How can a small protein grip a surface where aromatic and aliphatic side chains lie among charged ones? It must cover the nonpolar groups without leaving nearby charges short of partners. The target here is an actinomycete protein containing a mycothiol-dependent maleylpyruvate isomerase metal-binding domain.

Target sequence: MTIEDRLTTLDTLWSVWAEHGLAMADEHWVRPTRLGTWDVRSLYAHVGSWPLAFTSLVDRVRDAEPTHATAAALLRDFNTPDGSANRLRDWSAARALEDAAKYTTEQMVEQFASAGPRAIATARQLGPVAVDYFGQAILRLDEAVSIGIVEATVHLLDLHRALGQAPNVPADGLAHTTALLAEMAPPVDFIEAATGRSAADLFPVLT

The starting binder, 76 residues long, meets it with two helices and a C-terminal loop: MSFLKELYKSLSQEEKSDFMSLLFQIYAFLKELLEKLENDEDASPELVEEVREMKEDISDLMSDVFEDEPIPGIFI

Predicted structure:
């Protein structure tokens, strides 16, 4: 998937998130999710941090070699027992609650509907650069976009579950996320498990 | 607004990333140390509580300093 295909996919995903925010009634925002202590409002705020963060990509460009060759490599490191996703989980979960309290629902929708398109335009202008991934890595821009696609896709499934809706996710988001998650797994173990040749417990690869 | 929050706001974006990385590492270290102490039958309750308080103090500092920083939520 090219950088332009990834940016188009991300833009489409964020448009779907904006549409959900506009359509949700007050009672939907307070529903629990399958993600620990997060209600729908907290989940929404968590995903909305992505378009906000990406509006500042011009300030994050670095003249340095990527520390990780792919989004899958970075996410694999994050999701080891000693990885940042596990070590920072409690802080990250509390941050979503804080952000949900900080923003109005209108402001959260505008993260996707207004900041999102600006972030996509910025990314298109930058092209094939390496960016500082928030103090934790240096990635090519297209790989950072792929992480955004995974976040927006996986959490859209969480949102649909909380709303009692059948999954309805843009096909390119599902396809790209599926490919990236498969890449995170050890390939021989994944192929053997997926073909029924092994009962190895490879899941979850992302928590 | 704390003094450290004001200092952080004055930093370049590269300096902000370095500071962020540093605080994340300190938090992670304290969390690991606390987990080890909680599983150590010989650790004094007072030491365990001191390390827990240090971890909470760093967590509070991170929440204050990064209040306005849109850190993407990749830690699900």
């Amino acid at each position: 998937m090219t950088i332009e295909d990834r940016l188009t996919t991300l833009d489409t995903l964020w448009s779907v998130w904006a549409e959900h925010g506009l359509a949700m009634a007050d009672e939907h925002w307070v529903r629990p999710t399958r993600l620990g202590t997060w209600d729908v409002r907290s989940l929404y705020a968590h995903v909305g941090s992505w378009p906000l963060a990406f509006t500042s990509l011009v300030d994050r460009v670095r003249d340095a070699e990527p520390t990780h060759a792919t989004a899958a490599a970075l996410l694999r490191d994050f999701n080891t027992p000693d990885g940042s996703a596990n070590r920072l989980r409690d802080w990250s979960a509390a941050r979503a609650l804080e952000d949900a309290a900080k923003y109005t629902t209108e402001q959260m929708v505008e993260q996707f509907a207004s900041a999102g398109p600006r972030a996509i335009a910025t990314a298109r202008q930058l092209g094939p650069v390496a960016v500082d991934y928030f103090g934790q890595a240096i990635l090519r821009l297209d790989e950072a976009v792929s992480i955004g696609i995974v976040e927006a896709t996986v959490h859209l499934l969480d949102l649909h579950r909380a709303l009692g809706q059948a999954p309805n996710v843009p096909a390119d988001g599902l396809a790209h996320t599926t490919a990236l998650l498969a890449e995170m797994a050890p390939p021989v173990d994944f192929i053997e498990a997926a073909t029924g040749r092994s009962a190895a417990d490879l899941f979850p690869v992302l928590t | 607004m704390s003094f450290l929050k004001e200092l952080y706001k004055s930093l370049s974006q590269e300096e902000k990333s370095d500071f962020m990385s540093l605080l994340f590492q300190i938090y992670a270290f304290l969390k690991e140390l606390l987990e080890k102490l909680e599983n150590d039958e010989d650790a004094s309750p007072e030491l365990v509580e001191e390390v827990r308080e240090m971890k909470e103090d760093i967590s509070d500092l991170m929440s204050d300093v990064f209040e306005d920083e849109p850190i993407p939520g990749i830690f699900i």

All structures and binding effects described here are computer predictions, not measurements. Each variant is compared with the baseline, the best design up to that point. Replacements are always in the binder, and the residues they contact are the target's.

What does I74Y do in the binder's C-terminal loop?

Result: Predicted binding is essentially unchanged, and Ile74 stays. Isoleucine rests against the target's Tyr133, whereas tyrosine rests against Phe78, apparently an even exchange of aromatic partners.

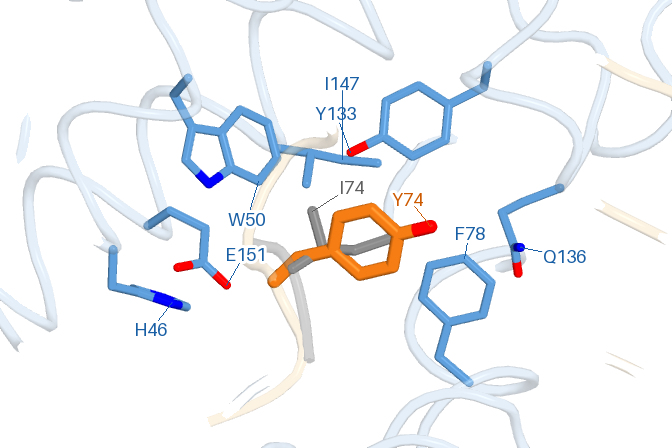
I74Y near target Trp50, Phe78 and Tyr133, with the old side chain gray, the new one orange and target residues blue. In every panel, a dashed line is a polar contact in that particular model; the discussion ignores those that don't recur across predictions.

How does the neighboring replacement G73L fare?

Result: Predicted binding is much stronger, and this becomes the baseline. Glycine offers a backbone hydrogen bond to target Ser49; leucine gives that up but lies against Trp91, Ser92 and Arg95. Binder Ser59 and Ser63 also gain hydrogen bonds to Trp91. The new side chain probably covers surface that glycine leaves open and helps seat the loop and helix 3 together.

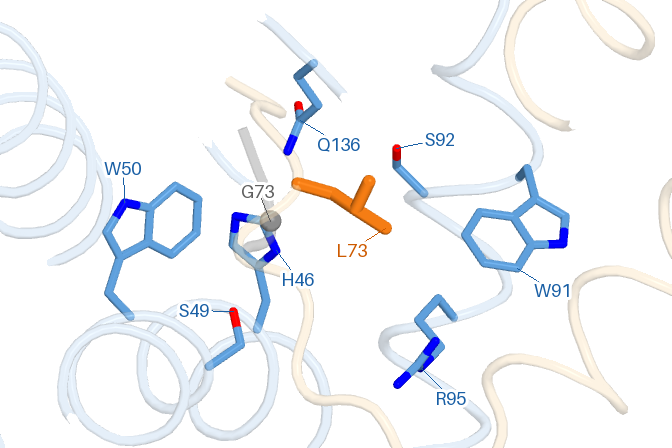
G73L with target Ser49, Trp91, Ser92 and Arg95.

What follows from L61I in helix 3?

Result: The prediction hardly moves, so Leu61 remains. Neither isomer makes lasting contact with the target, which likely explains the indifference.

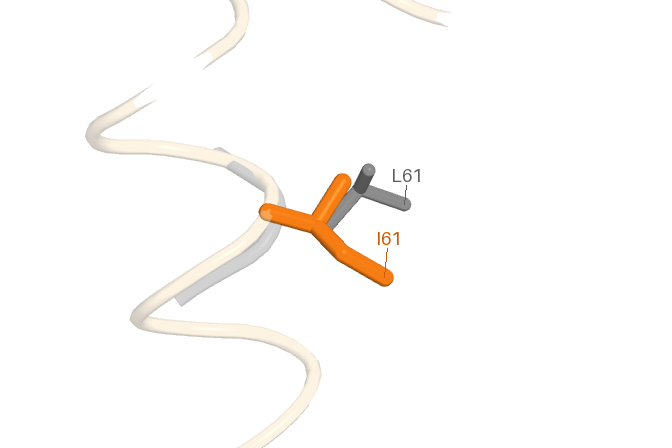
L61I, with no target residue near enough to draw.

What about Y27S+I71N, in helix 2 and the loop?

Result: There is a large predicted loss. Tyr27 covers target Arg87, Leu88 and Trp91, while serine only grazes Leu88. Asn71 hydrogen-bonds to Ser49 and Ser92, which isoleucine merely brushes, but binder Leu73 leaves Trp91 and Ser92. Lost nonpolar contact may outweigh the new bonds, though neither replacement can be blamed alone.

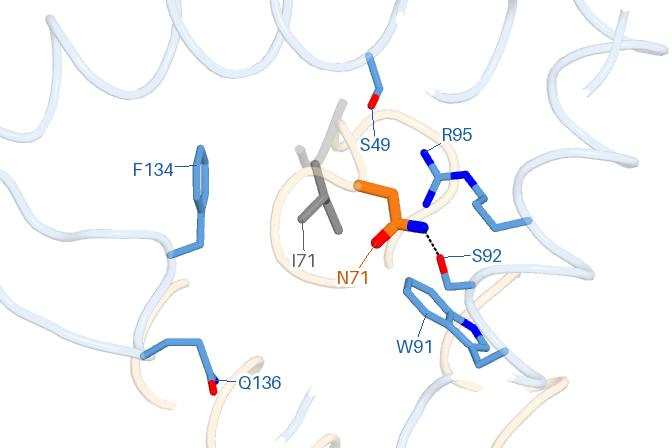
I71N with target Ser49, Ser92 and Arg95.

How does the loop respond to P72W?

Result: The replacement is predicted to destabilize the complex greatly. Pro72 nestles against target Trp50, Ala53 and Phe134. Tryptophan keeps Phe134 and lies against Gln136 but loses the other two, and helix 2 sheds contacts as well. The large ring probably cannot fit where proline sits.

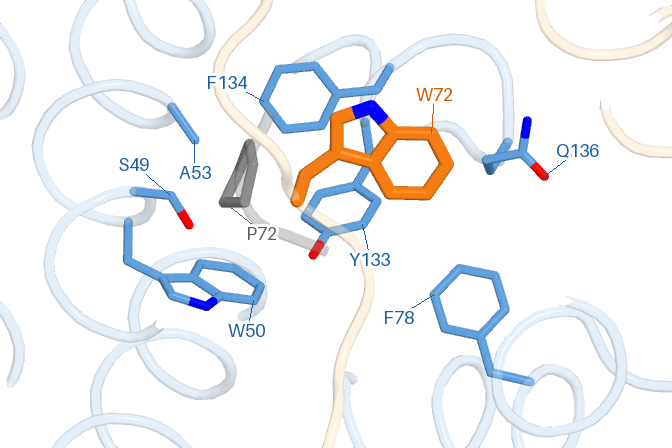
P72W with target Trp50, Ala53, Phe134 and Gln136.

What happens with F75Q, near the end of the chain?

Result: Predicted binding is about the same, and Phe75 is kept. In the baseline, its ring touches target Trp38, Arg89, Ser92 and Ala93. Glutamine retains Trp38, hydrogen-bonds to Ser92 and preserves the backbone bonds to His46, Glu151 and His155. Those bonds may matter more than the ring.

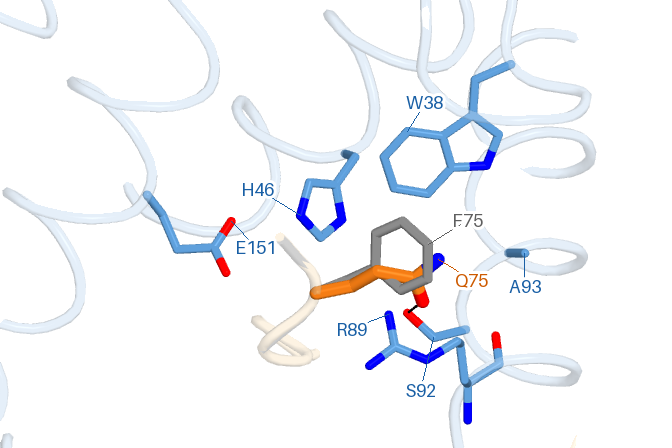
F75Q with target Trp38, His46, Ser92 and Glu151.

What is the effect of M62L in helix 3?

Result: Predicted binding is far weaker. Met62 leans on target Trp91, but with leucine no reliable binding arrangement emerges. Methionine's flexible, unbranched chain may fit the indole in a way leucine cannot, although there are no new contacts to confirm this.

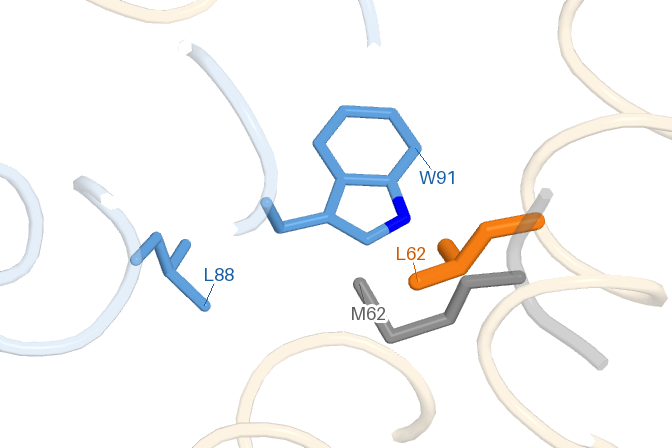
M62L with target Leu88 and Trp91.

And F24L in helix 2?

Result: This brings a large predicted loss. Phe24 meets target Leu88, Gly135 and Gln136, whereas the leucine variant cannot be placed on the target with confidence. Hydrophobicity alone seems insufficient; the ring's size or flatness may be needed.

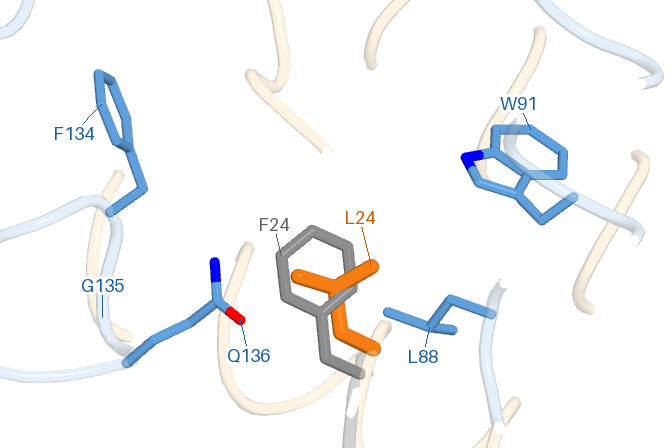
F24L with target Leu88, Gly135 and Gln136.

Back in the loop, what does I74A do?

Result: Predicted binding weakens sharply. In this baseline, binder Ile74 sits among the target's Leu74, Leu75, Phe78 and Ile147. Alanine only skims the pocket, and binder Leu73 slips off Trp91 and Ser92. Since tyrosine was tolerated in the starting design, the position appears to need nonpolar bulk rather than one exact shape.

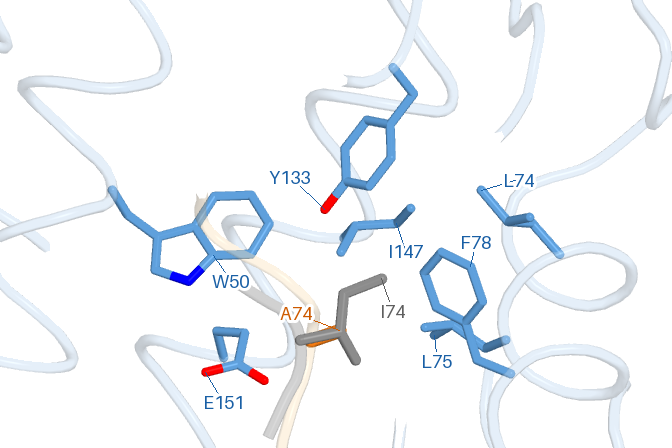
I74A with target Leu74, Leu75, Phe78 and Ile147.

How does A28V+E67D, in helix 2 and the loop, compare?

Result: The pair is predicted to be strongly destabilizing. Val28 adds target Leu88 to alanine's contact with Arg87, and Asp67 adds a salt bridge to Lys102 while keeping the backbone bond there. Binder Ser63 loses its hydrogen bond to Trp91, but the contacts do not account for so large a drop or show which replacement causes it.

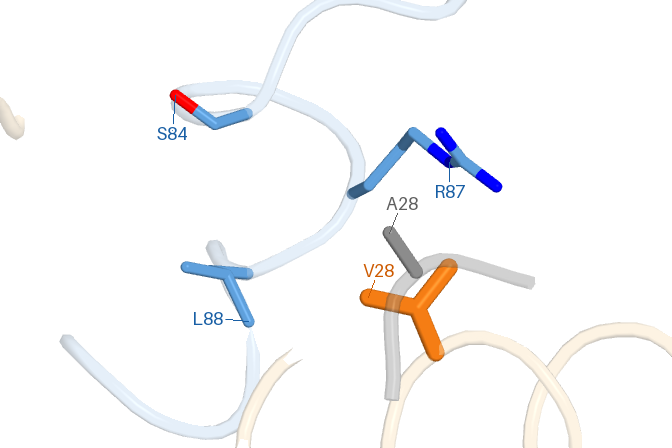
A28V with target Ser84, Arg87 and Leu88.

What does P72L do to the loop?

Result: Predicted binding is much weaker. Leucine keeps target Trp50 but loses Ala53 and Phe134, and the backbone bond moves from Gln136 to Tyr133. Binder Ser63 and Leu73 both release Trp91, suggesting that proline's rigid ring positions its neighbors too.

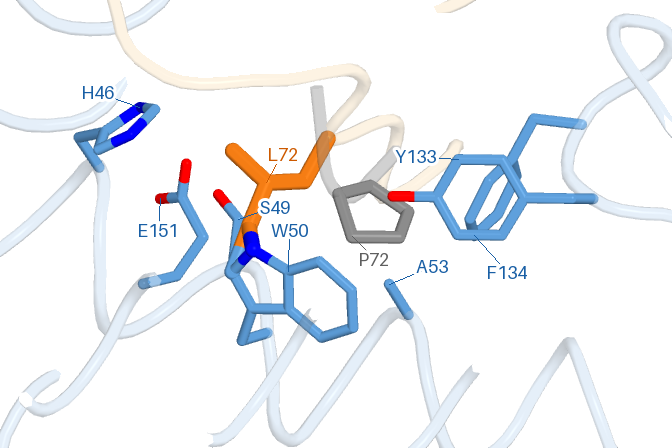
P72L with target Trp50, Ala53, Tyr133 and Phe134.

What comes of E32M+F75Y, in helix 2 and the loop?

Result: There is a predicted gain, and both replacements enter the baseline. Met32 lies against target Arg87, which glutamate scarcely reaches in the preceding baseline. Tyr75 keeps Trp38, Arg89, Ala93 and the backbone bonds to Glu151 and His155, but gives up Ser92 and His46. Binder Ile71 and Ile76 gain backbone bonds to Ser49 and Thr207, respectively. Either replacement, or both, could be responsible.

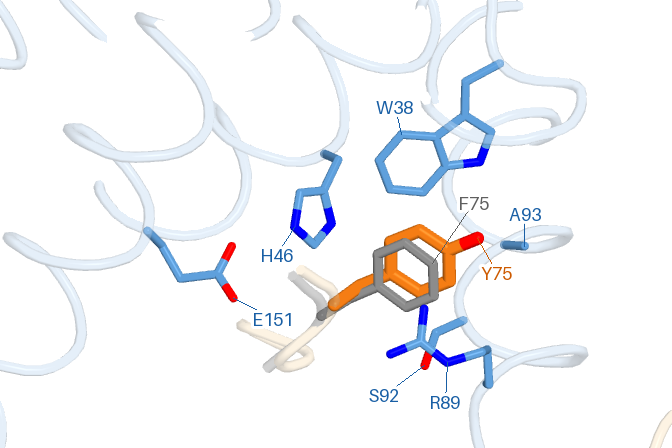
F75Y with target Trp38, Arg89, Ala93 and Glu151.

How do the two loop replacements P72V+I76Q fare?

Result: Predicted binding is weaker. Valine keeps target Trp50 and Phe134 but loses Ala53. Gln76 still touches Val154, Leu206 and Thr207, and forms hydrogen bonds to Arg89 and Glu151 in place of isoleucine's backbone pairing with Thr207. Binder Glu69 also loses its salt bridge to Arg60. The outcome fits the other proline replacements, though glutamine's share is unknown.

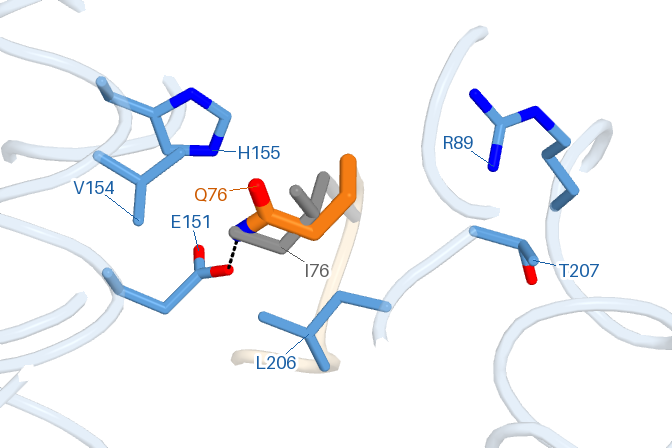
I76Q with target Arg89, Glu151, Val154 and Thr207.

What happens with Y27K+S63E, one in each contacting helix?

Result: The predicted loss is large. Tyr27 covers target Leu88 and Trp91, and Ser63 hydrogen-bonds to Trp91; with both replaced, no dependable complex is modelled. Charges probably suit this nonpolar patch poorly, but their effects cannot be separated.

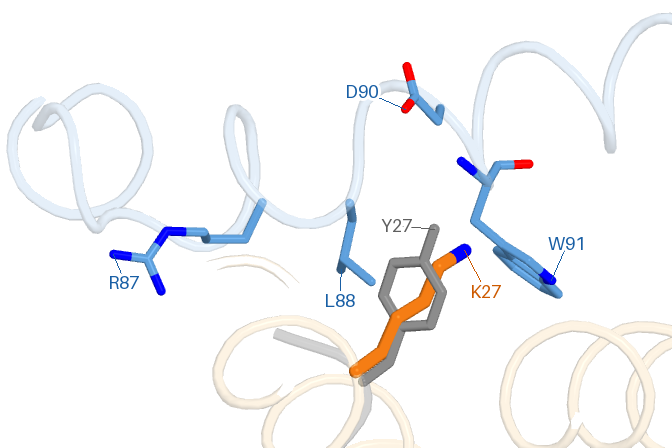
Y27K, with the variant laid onto the earlier design's pose, beside target Arg87, Leu88, Asp90 and Trp91.

What does L73Y change in the loop?

Result: It is predicted to destabilize the complex. Tyrosine touches the same target Trp91, Ser92 and Arg95 as leucine, so the contacts do not explain the difference. Leucine may simply be nearer the size this space accommodates.

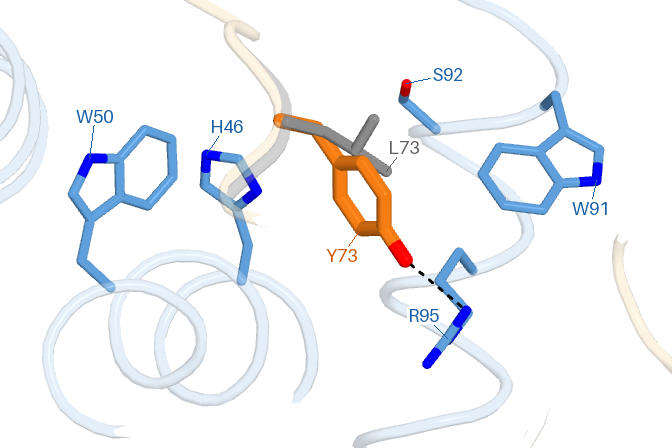
L73Y with target Trp91, Ser92 and Arg95.

How does F24K in helix 2 compare?

Result: Predicted binding falls steeply. Phe24 now spans target Leu88 and Trp91, while lysine keeps only Leu88. As with leucine, the ring is missing, and here a charge is also placed beside nonpolar surface.

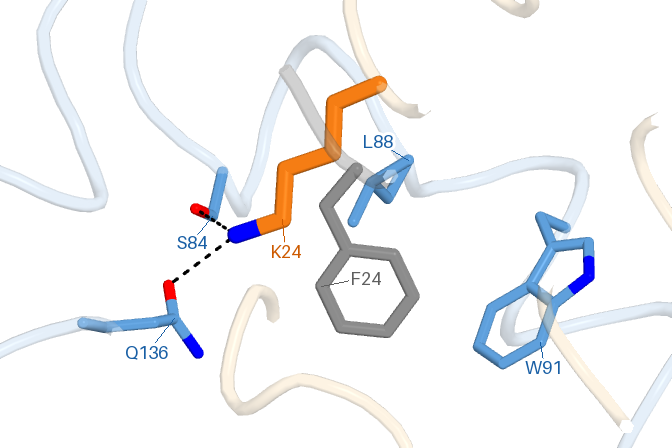
F24K with target Leu88 and Trp91.

What follows from the charge reversal K31D in helix 2?

Result: The replacement is predicted to stabilize the complex and joins the baseline. Lys31 forms a salt bridge with target Asp90; aspartate instead pairs with and lies against Arg87. It sits close to Asp90's like charge, but binder Lys55 takes over the bridge to that residue. Binder Tyr27 also gains contact with Arg87, and Ile71 with Trp91. Giving both target charges a partner plausibly outweighs the repulsion.

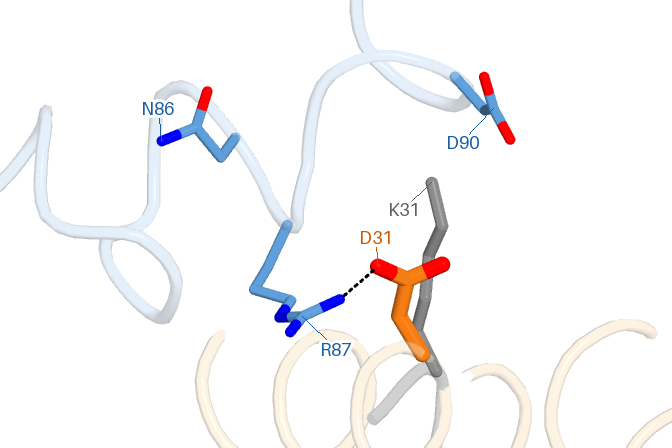
K31D with target Asn86, Arg87 and Asp90.

What is the effect of S59H in helix 3?

Result: No appreciable change is predicted, and Ser59 stays. Both residues hydrogen-bond to target Trp91 through the backbone. Histidine also rests against that residue, but the extra contact apparently adds little.

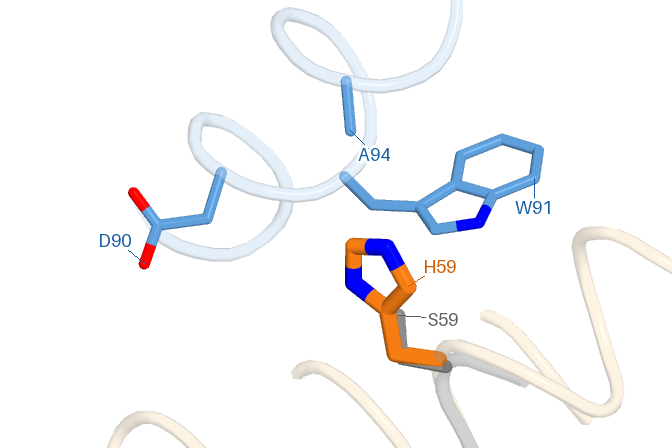
S59H with target Asp90, Trp91 and Ala94.

The best design overall carries K31D+E32M+G73L+F75Y. Its interface is confidently modelled, and its predicted binding is far stronger than that of the starting design.

Final sequence: MSFLKELYKSLSQEEKSDFMSLLFQIYAFLDMLLEKLENDEDASPELVEEVREMKEDISDLMSDVFEDEPIPLIYI

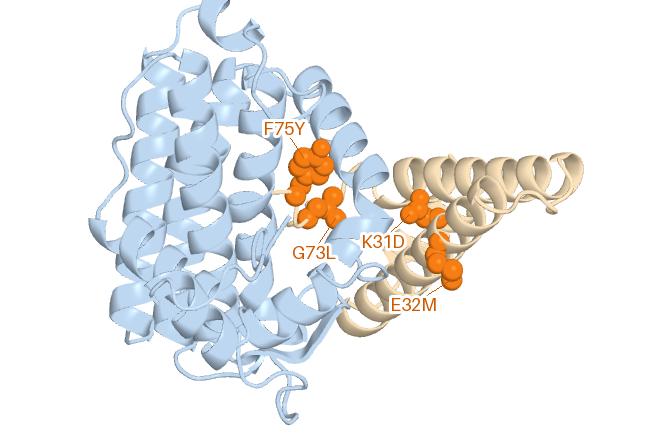
The whole final complex, with the target pale blue, the binder pale orange and side chains that differ from the start as orange spheres.

What, then, does this target want? The predictions favor nonpolar cover around its Leu88 and Trp91, supplied by an aromatic ring at binder position 24, methionine at 62 and leucine at 73. Tyr27 and Ser63 also appear worth keeping, though they were changed only in pairs. In the loop, the predictions favor proline at 72 against target Trp50, Ala53 and Phe134, and a bulky nonpolar side chain at 74 near Phe78. Position 75 is more permissive, with backbone bonds to target Glu151 and His155 persisting across the residues tried. At the charged edge, aspartate at 31 is favored for target Arg87, with binder Lys55 serving Asp90; Met32 and Tyr75 are supported only together.

The predictions argue against shrinking 24 or 74, replacing Pro72, putting leucine at 62 or tyrosine at 73, and introducing charges beside the target's Leu88 and Trp91. Added contacts alone are a poor guide, since the favored side chains are those that appear to fit without displacing their neighbors.